Researcher: The surface this antibody Fv covers is mostly strands and adjoining loops on a DUF6538 domain-containing protein from Vibrio.

The target sequence: MYLFKHPSSVYYTRVNFPSSLQKKGYPTEKRISLLTKERKLAIIRNLEMTAHLKGLFIDLLKDPDMDFYTCSTSIVVVN

The starting design: VH: QVQLQESGPGLVKPSETLSLTCTVSGGSISFSDAEWTWIRQSPGKGLEWIGHILGEGVTYYNPSLKSRLTISIDTSKTQFSLKLSSVTAADTAIYYCVRISSNTMDMIWGQGTMVTVSS VL: DIQMTQSPSSLSASVGDRVTITCQASQDIDDDLNWYQQKPGKAPKLLIYDATSLETGVPSRFSGSGSGTDFTFTISSLQPEDIATYFCQHTYGDTSAFGGGTKVEIK

Computed backbone of the complex, before any changes:
């Protein structure tokens, strides 16, 4: 997973699904917004998101009833 | 496929508020998978970016419009909207709503709606 | 506001020609510049982002260069399907603006 700057200058975490999850029907990749155009904040949020998603992938492999799209992100941006 | 359609009054009086709604339809709609954008074009002039809203509610506005501009999302109605207060003849344009995919960067444009500011 | 000056406004070239389009920003915008292709009656399509990065699926004959205030878009060998209007767009800071466009035609 790595930091990606969208052409709008909004930063995203680029999620690469492991092949074991791709065999269960998940895509090769997905981009999850870090909800900021500020690079320093995006780097911090990307580290937090990466750690969260690594834990989530472990849980998805263990539980066939769990769905990534219902529990995949928890970053909440306060304006 | 996802489709966008602008709606709102085609004629607005000077000093009033221009209010447009973009209705999003087709397929399974996720507001967090895109940047929801307003762009306008004056006859004989180029494209002008108005602003965008992220599905989580974060907004970015053109500085020349920011003091008069609100963009919002209503997920329950699958809509996002534009409000531009204190309009003048300079705000006469074709207004487009645009979905810019976070994943593919593909753009889906509405058909556009002409808004005229006149007495 | 940051203004984008795009030139030329139109051009004609032969198939196989090298085509060059320029955009100049009124202030330094780093590499926060995109290039779009728009065919008549179609939505714009992103070709190049961050001045030099080629979007997935875009042919390698398209390229971008520059940083700061002066930017160049190049088609190394013009093809018949490249007839379109091309736009630059800056995304510097919290705002954006488009260039006036360049209509590309085949002689």
């Amino acid at each position: 997973m790595y930091l990606f700057k969208h052409p709008s200058s909004v930063y995203y975490t680029r999620v690469n699904f492991p092949s074991s999850l791709q065999k269960k029907g998940y895509p090769t990749e997905k981009r999850i917004s870090l909800l900021t155009k500020e690079r320093k904040l995006a780097i911090i949020r990307n580290l937090e998101m990466t750690a969260h998603l690594k834990g989530l992938f472990i849980d998805l492999l263990k539980d066939p009833d769990m769905d990534f799209y219902t529990c995949s992100t928890s970053i909440v941006v306060v304006n | 496929q996802v489709q966008l359609q602008e709606s709102g009054p085609g004629l607005v009086k000077p000093s009033e508020t221009l209010s447009l709604t973009c209705t999003v339809s087709g397929g399974s709609i996720s507001f967090s998978d895109a940047e929801w954008t307003w762009i306008r074009q004056s006859p004989g002039k180029g494209l002008e970016w108005i602003g965008h809203i992220l599905g989580e509610g974060v907004t970015y506005y053109n500085p020349s419009l920011k003091s008069r501009l609100t963009i919002s999302i209503d997920t329950s109605k699958t809509q996002f909207s534009l409000k531009l207060s204190s309009v003048t003849a300079a705000d006469t344009a074709i207004y487009y709503c645009v979905r810019i995919s976070s994943n593919t960067m593909d753009m889906i444009w509405g058909q556009g709606t002409m808004v005229t500011v006149s007495s | 506001d940051i203004q984008m000056t795009q030139s030329p406004s139109s051009l004609s070239a032969s198939v196989g020609d090298r085509v060059t389009i320029t955009c100049q920003a009124s202030q330094d915008i780093d590499d926060d510049l995109n290039w779009y292709q728009q065919k008549p009656g179609k939505a714009p399509k992103l070709l190049i982002y961050d001045a030099t990065s080629l979007e997935t699926g875009v042919p390698s004959r398209f390229s971008g260069s520059g940083s700061g205030t002066d930017f160049t878009f190049t088609i190394s060998s013009l093809q018949p399907e490249d007839i379109a209007t091309y736009f630059c767009q800056h995304t510097y800071g919290d705002t954006s603006a488009f260039g006036g466009g360049t209509k590309v035609e085949i002689k």

Modeller: Every structure and binding outcome here comes from computation, not measurement. HC and LC mark the binder's heavy and light chains, each numbered sequentially. The baseline is the best design so far.

Researcher: HC N103, in CDR-H3, hydrogen-bonds with target R31. Is binding lower or higher after HC N103L?

Modeller: Lower, by prediction. No reliable pose emerges, but leucine has no amide, so losing a side-chain hydrogen bond is a plausible cause.

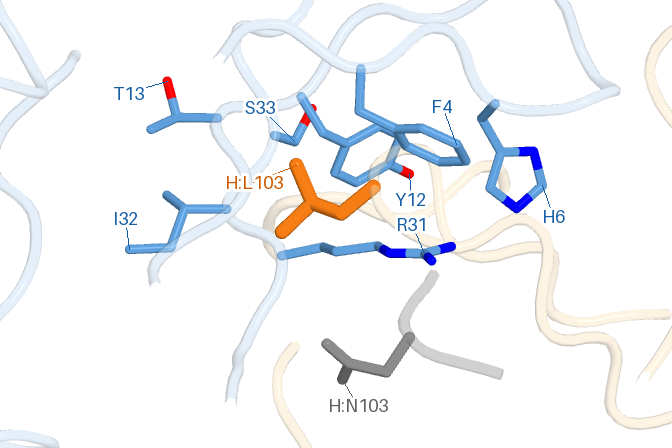
HC N103L overlaid on the earlier pose near target Y12, R31 and S33, with the old side chain gray, the new one orange and target residues blue. Here and below, any dashes link polar atoms that lie close in one sampled model; some don't hold up in repeat predictions, and the text doesn't count them.

Researcher: HC Y60, in CDR-H2, rests against target K37. Would ordering HC Y60R give me a better binder?

Modeller: No, a worse one is predicted. Its placement is uncertain, though a positive charge beside lysine may be a poor substitute for an aromatic ring.

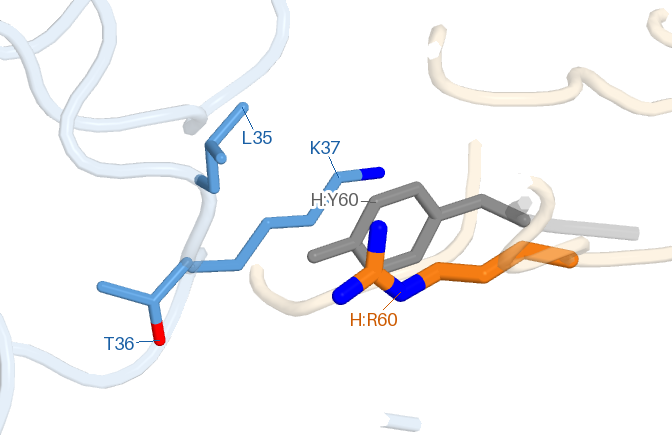
HC Y60R overlaid on the earlier pose, with target L35, T36 and K37.

Researcher: HC S102, in CDR-H3, touches target Y12 and hydrogen-bonds to it. Does HC S102K help, hurt or make no difference?

Modeller: It hurts predicted binding. The complex has no convincing arrangement; perhaps long, charged lysine cannot fit where the small hydroxyl sits.

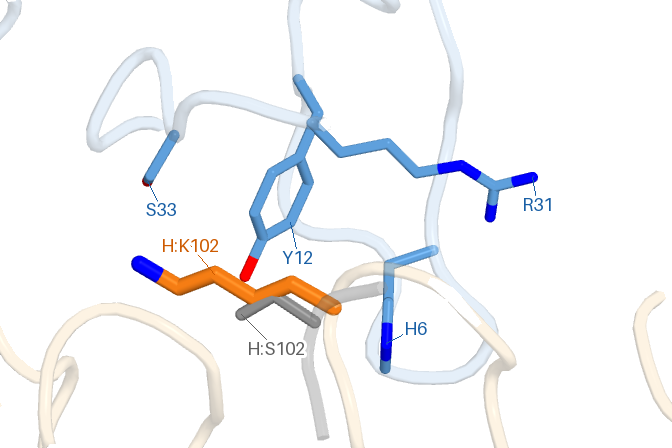
HC S102K with target H6, Y12, R31 and S33.

Researcher: HC I100, in the same loop, grazes target H6. What does HC I100N do to complex formation?

Modeller: Complex formation is predicted to be disfavoured. Without a dependable structure, I can only suggest that this spot prefers a nonpolar side chain.

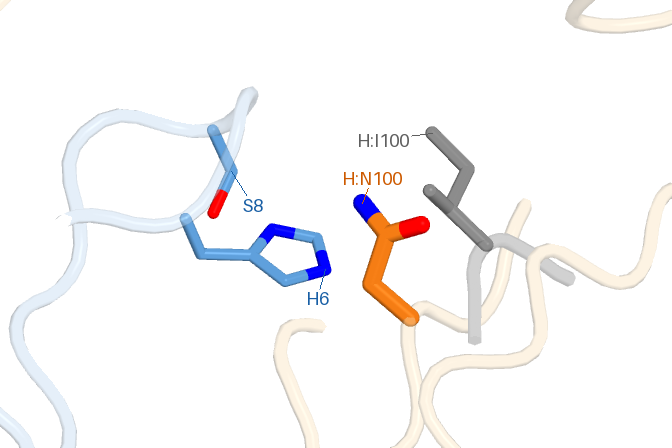
HC I100N with target H6 and S8.

Researcher: HC E35, in CDR-H1, hydrogen-bonds to target S8 and Y12 and lies against target H6 and V10. Is HC E35D expected to increase affinity?

Modeller: No, a decrease is expected, and the binding geometry is unresolved. Aspartate keeps the charge but is one carbon shorter, so reach probably matters.

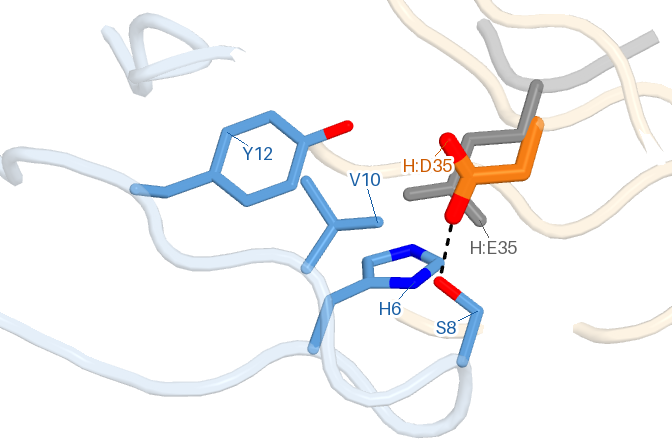
HC E35D with target H6, S8, V10 and Y12.

Researcher: Back to the ring against target K37. Is binding lower or higher after HC Y60T?

Modeller: Predicted binding is lower, with no trustworthy pose. Threonine offers a hydroxyl but probably cannot reach the lysine as tyrosine does.

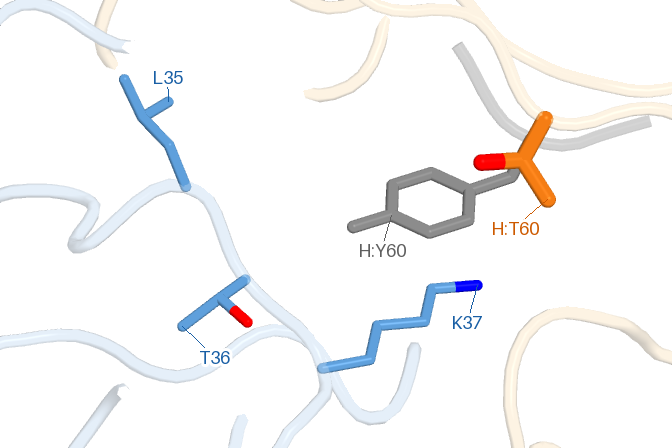
HC Y60T overlaid on the earlier pose, with target L35, T36 and K37.

Researcher: Would HC Y60G, removing that side chain altogether, give me a better binder?

Modeller: No, it is predicted to be worse, and again cannot be placed reliably. Arginine, threonine and glycine all fall short, suggesting that the ring's contact with target K37 is what counts.

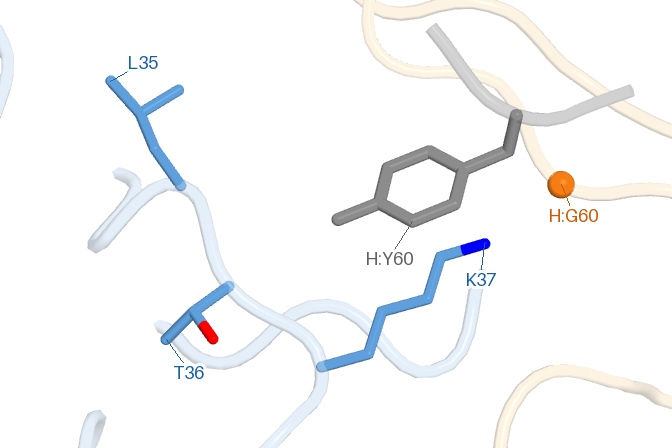
HC Y60G with target L35, T36 and K37.

Researcher: HC M107, in CDR-H3, has no consistent contact with the target. How do you rate HC M107L?

Modeller: It helps predicted binding and becomes the baseline. Leucine makes no stable contact either, but nearby contacts shift. Target H6 now lies against HC M105 instead of HC E35, and its backbone hydrogen bond partner changes from HC S101 to HC S102. HC E35 also settles against target Y12. Leucine may act indirectly by reshaping the loop.

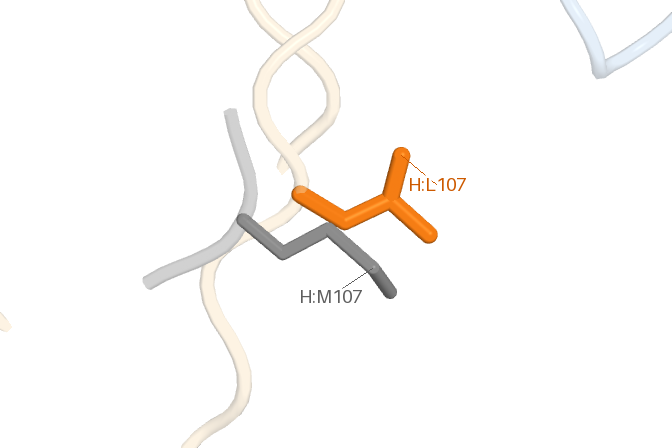
HC M107L, with no target residue close enough to draw.

Researcher: HC E35 now touches target V10 and Y12, still hydrogen-bonding to target S8 and Y12. What is your prediction for HC E35V?

Modeller: Complex formation is predicted to be disfavoured. Valine touches target H6 and S8 but loses those hydrogen bonds, and CDR-H3 contacts with target H6 and R31 rearrange. Together with the aspartate trial, this suggests a need for both length and polarity.

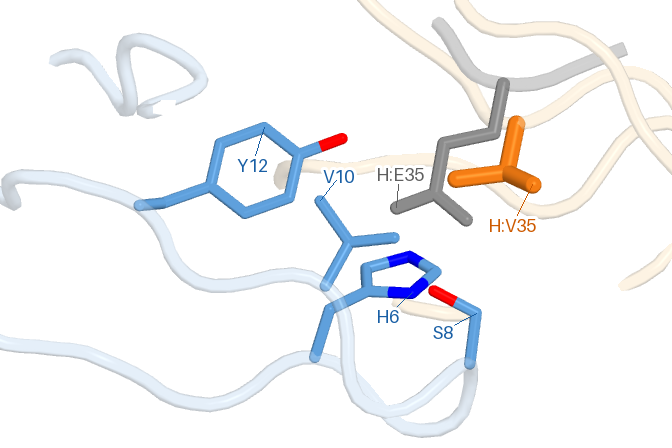
HC E35V with target H6, S8, V10 and Y12.

Researcher: HC G55, in CDR-H2, makes no lasting target contact. Should HC G55W raise affinity?

Modeller: No, a large decrease is expected. No clear pose is available, so contacts do not explain it. The loop may need glycine's flexibility or small size.

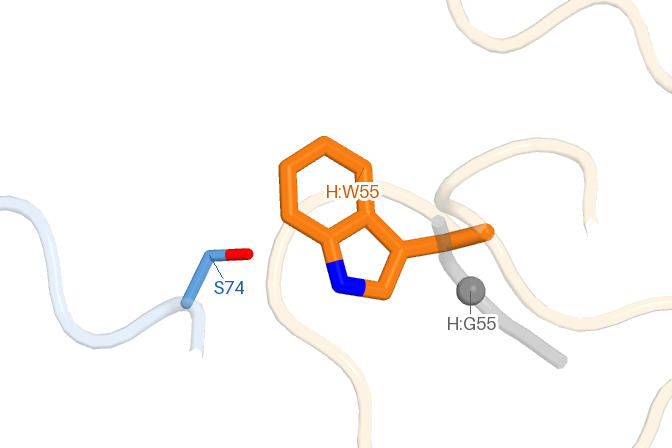
HC G55W overlaid on the earlier pose, with target S74.

Researcher: HC S102 now has a backbone hydrogen bond to target H6 alongside its contacts with target Y12. Is binding lower or higher after HC S102H?

Modeller: Much lower, in the prediction, with no settled placement. Histidine and lysine are both bigger than serine, so crowding could explain both trials.

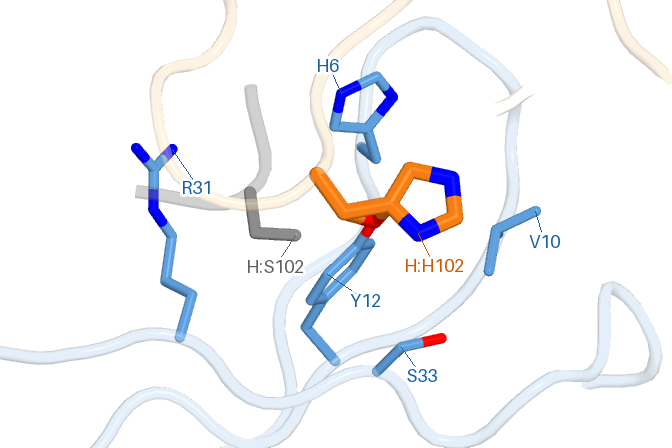
HC S102H with target H6, V10, Y12, R31 and S33.

Researcher: HC I100 brushes target H6 and S8 in this baseline. Would ordering HC I100P give me a better binder?

Modeller: Yes, a better one is predicted, and it becomes the baseline. Proline sits against target H6. HC E35 gains packing with target S8, HC H52 meets target K37, and the HC T104 backbone hydrogen-bonds to target R31. Meanwhile HC D33 loses its salt bridge to target K30, and HC E56 and V58 leave target L35. Unlike asparagine, proline is nonpolar, and it may hold CDR-H3 in a suitable shape.

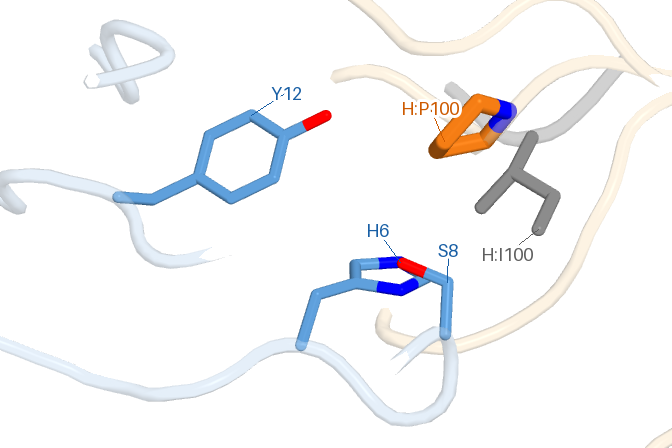
HC I100P with target H6, S8 and Y12.

Researcher: HC S32, in CDR-H1, skims target S33 and L35, while LC Y92, in CDR-L3, skims target S9. How do you rate HC S32W + LC Y92F?

Modeller: About neutral for predicted binding, so neither is kept. Tryptophan lies against target I32, S72, T73 and I75, while phenylalanine has no persistent contact. The salt bridge to target K30 returns and the LC G93 backbone bonds to target K37, but HC E35 and LC T91 lose packing with target S8 and P7, respectively. The gains and losses may cancel.

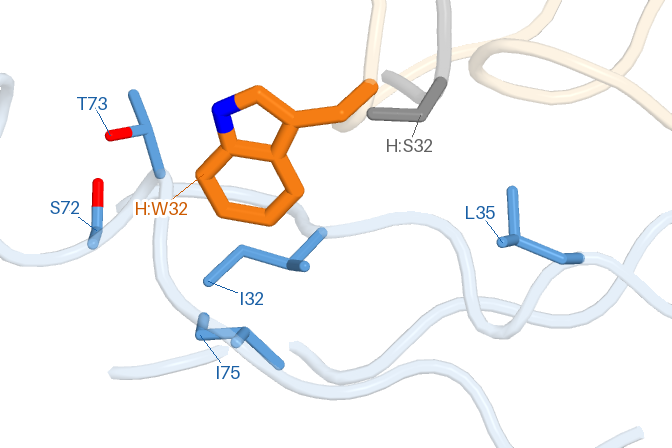
HC S32W with target I32, L35, S72, T73 and I75.

Researcher: HC A34, in CDR-H1, lightly touches target Y12 and S33, and LC D50, in CDR-L2, just reaches target K5. What does HC A34S + LC D50Y do to complex formation?

Modeller: It is predicted to be favoured, and both mutations join the baseline. Serine's contacts remain marginal. Tyrosine lies against target K5 and P7 and hydrogen-bonds to the backbone of target K5 and H6. HC D33 regains its salt bridge and pairs backbones with target S33, HC S28 meets target Y69, and HC E35 loses packing with target S8. Tyrosine's ring and hydroxyl seem suited to this stretch, but the trial cannot separate the two mutations.

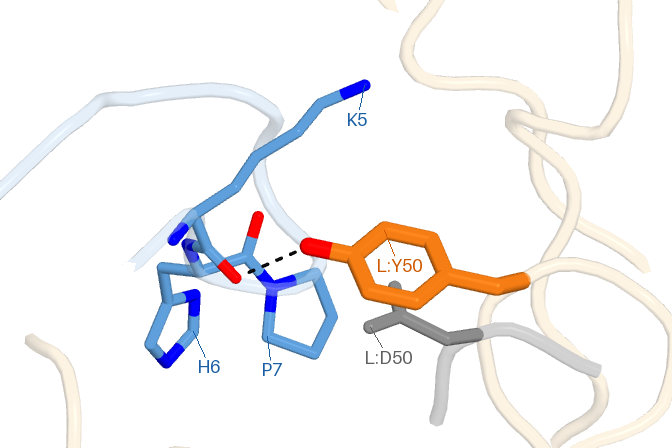
LC D50Y with target K5, H6 and P7.

Researcher: Besides engaging target K30 and S33, HC D33 hydrogen-bonds to target T73. HC M105, in CDR-H3, covers target F4 and P7, with a backbone hydrogen bond to target H6. Is HC D33N + HC M105P expected to increase affinity?

Modeller: No, a large decrease is expected. Asparagine holds no steady contact, while proline keeps target H6 and P7 but loses target F4. HC S28 leaves target Y69, and HC S101 loses its backbone bond to target R31. The missing charge, the reduced hydrophobic contact or both could be responsible.

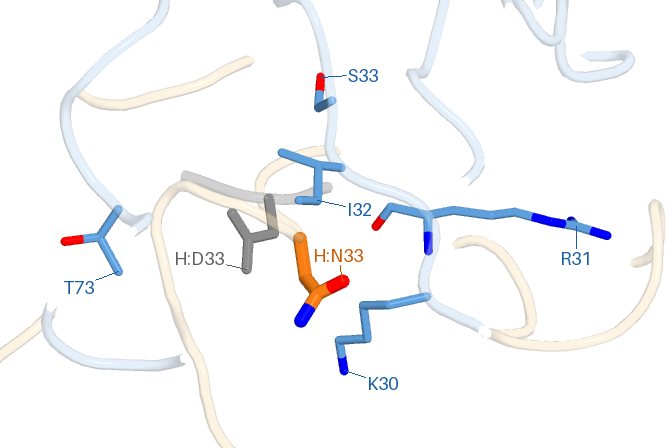
HC D33N with target K30, R31, I32, S33 and T73.

Researcher: Which design is best overall?

Modeller: The one carrying HC A34S + HC I100P + HC M107L + LC D50Y. Its predicted binding is far better than the starting design's, with moderate confidence in the modelled interface.

Its sequence: VH: QVQLQESGPGLVKPSETLSLTCTVSGGSISFSDSEWTWIRQSPGKGLEWIGHILGEGVTYYNPSLKSRLTISIDTSKTQFSLKLSSVTAADTAIYYCVRPSSNTMDLIWGQGTMVTVSS VL: DIQMTQSPSSLSASVGDRVTITCQASQDIDDDLNWYQQKPGKAPKLLIYYATSLETGVPSRFSGSGSGTDFTFTISSLQPEDIATYFCQHTYGDTSAFGGGTKVEIK

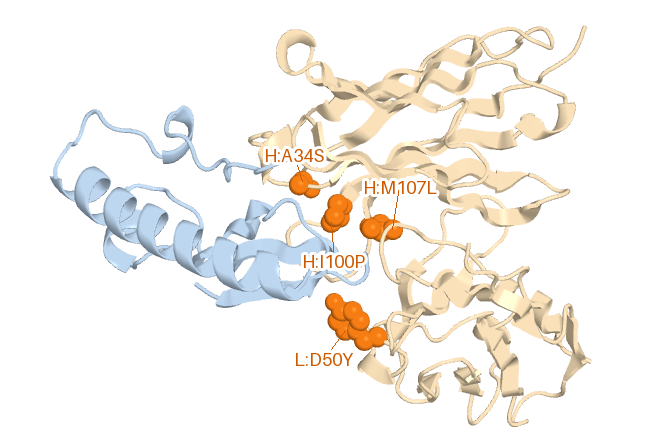
The whole final complex, with the target pale blue, the binder pale orange and side chains that differ from the start as orange spheres.

Researcher: What does this target want from a binder?

Modeller: The predictions favour covering target F4 through S9 with both packing and hydrogen bonds. Nonpolar HC P100 and M105 and aromatic LC Y49 and Y50 supply packing, LC N34, Y50 and T91 bond to the target backbone, and acidic LC D32 pairs with target K5.

Elsewhere they favour glutamate's reach at HC 35 for target S8 and Y12, tyrosine at HC 60 against target K37, and CDR-H3 backbone bonds to target R31, with leucine at HC 107 in support. Acidic HC D33 suits target K30, although one improvement comes despite losing that salt bridge.

They disfavour bulky replacements for HC G55 or S102 and leucine at HC 103, even though none of these is a main contact in the final model. They also argue against giving up the HC D33 charge and the HC M105 side chain together.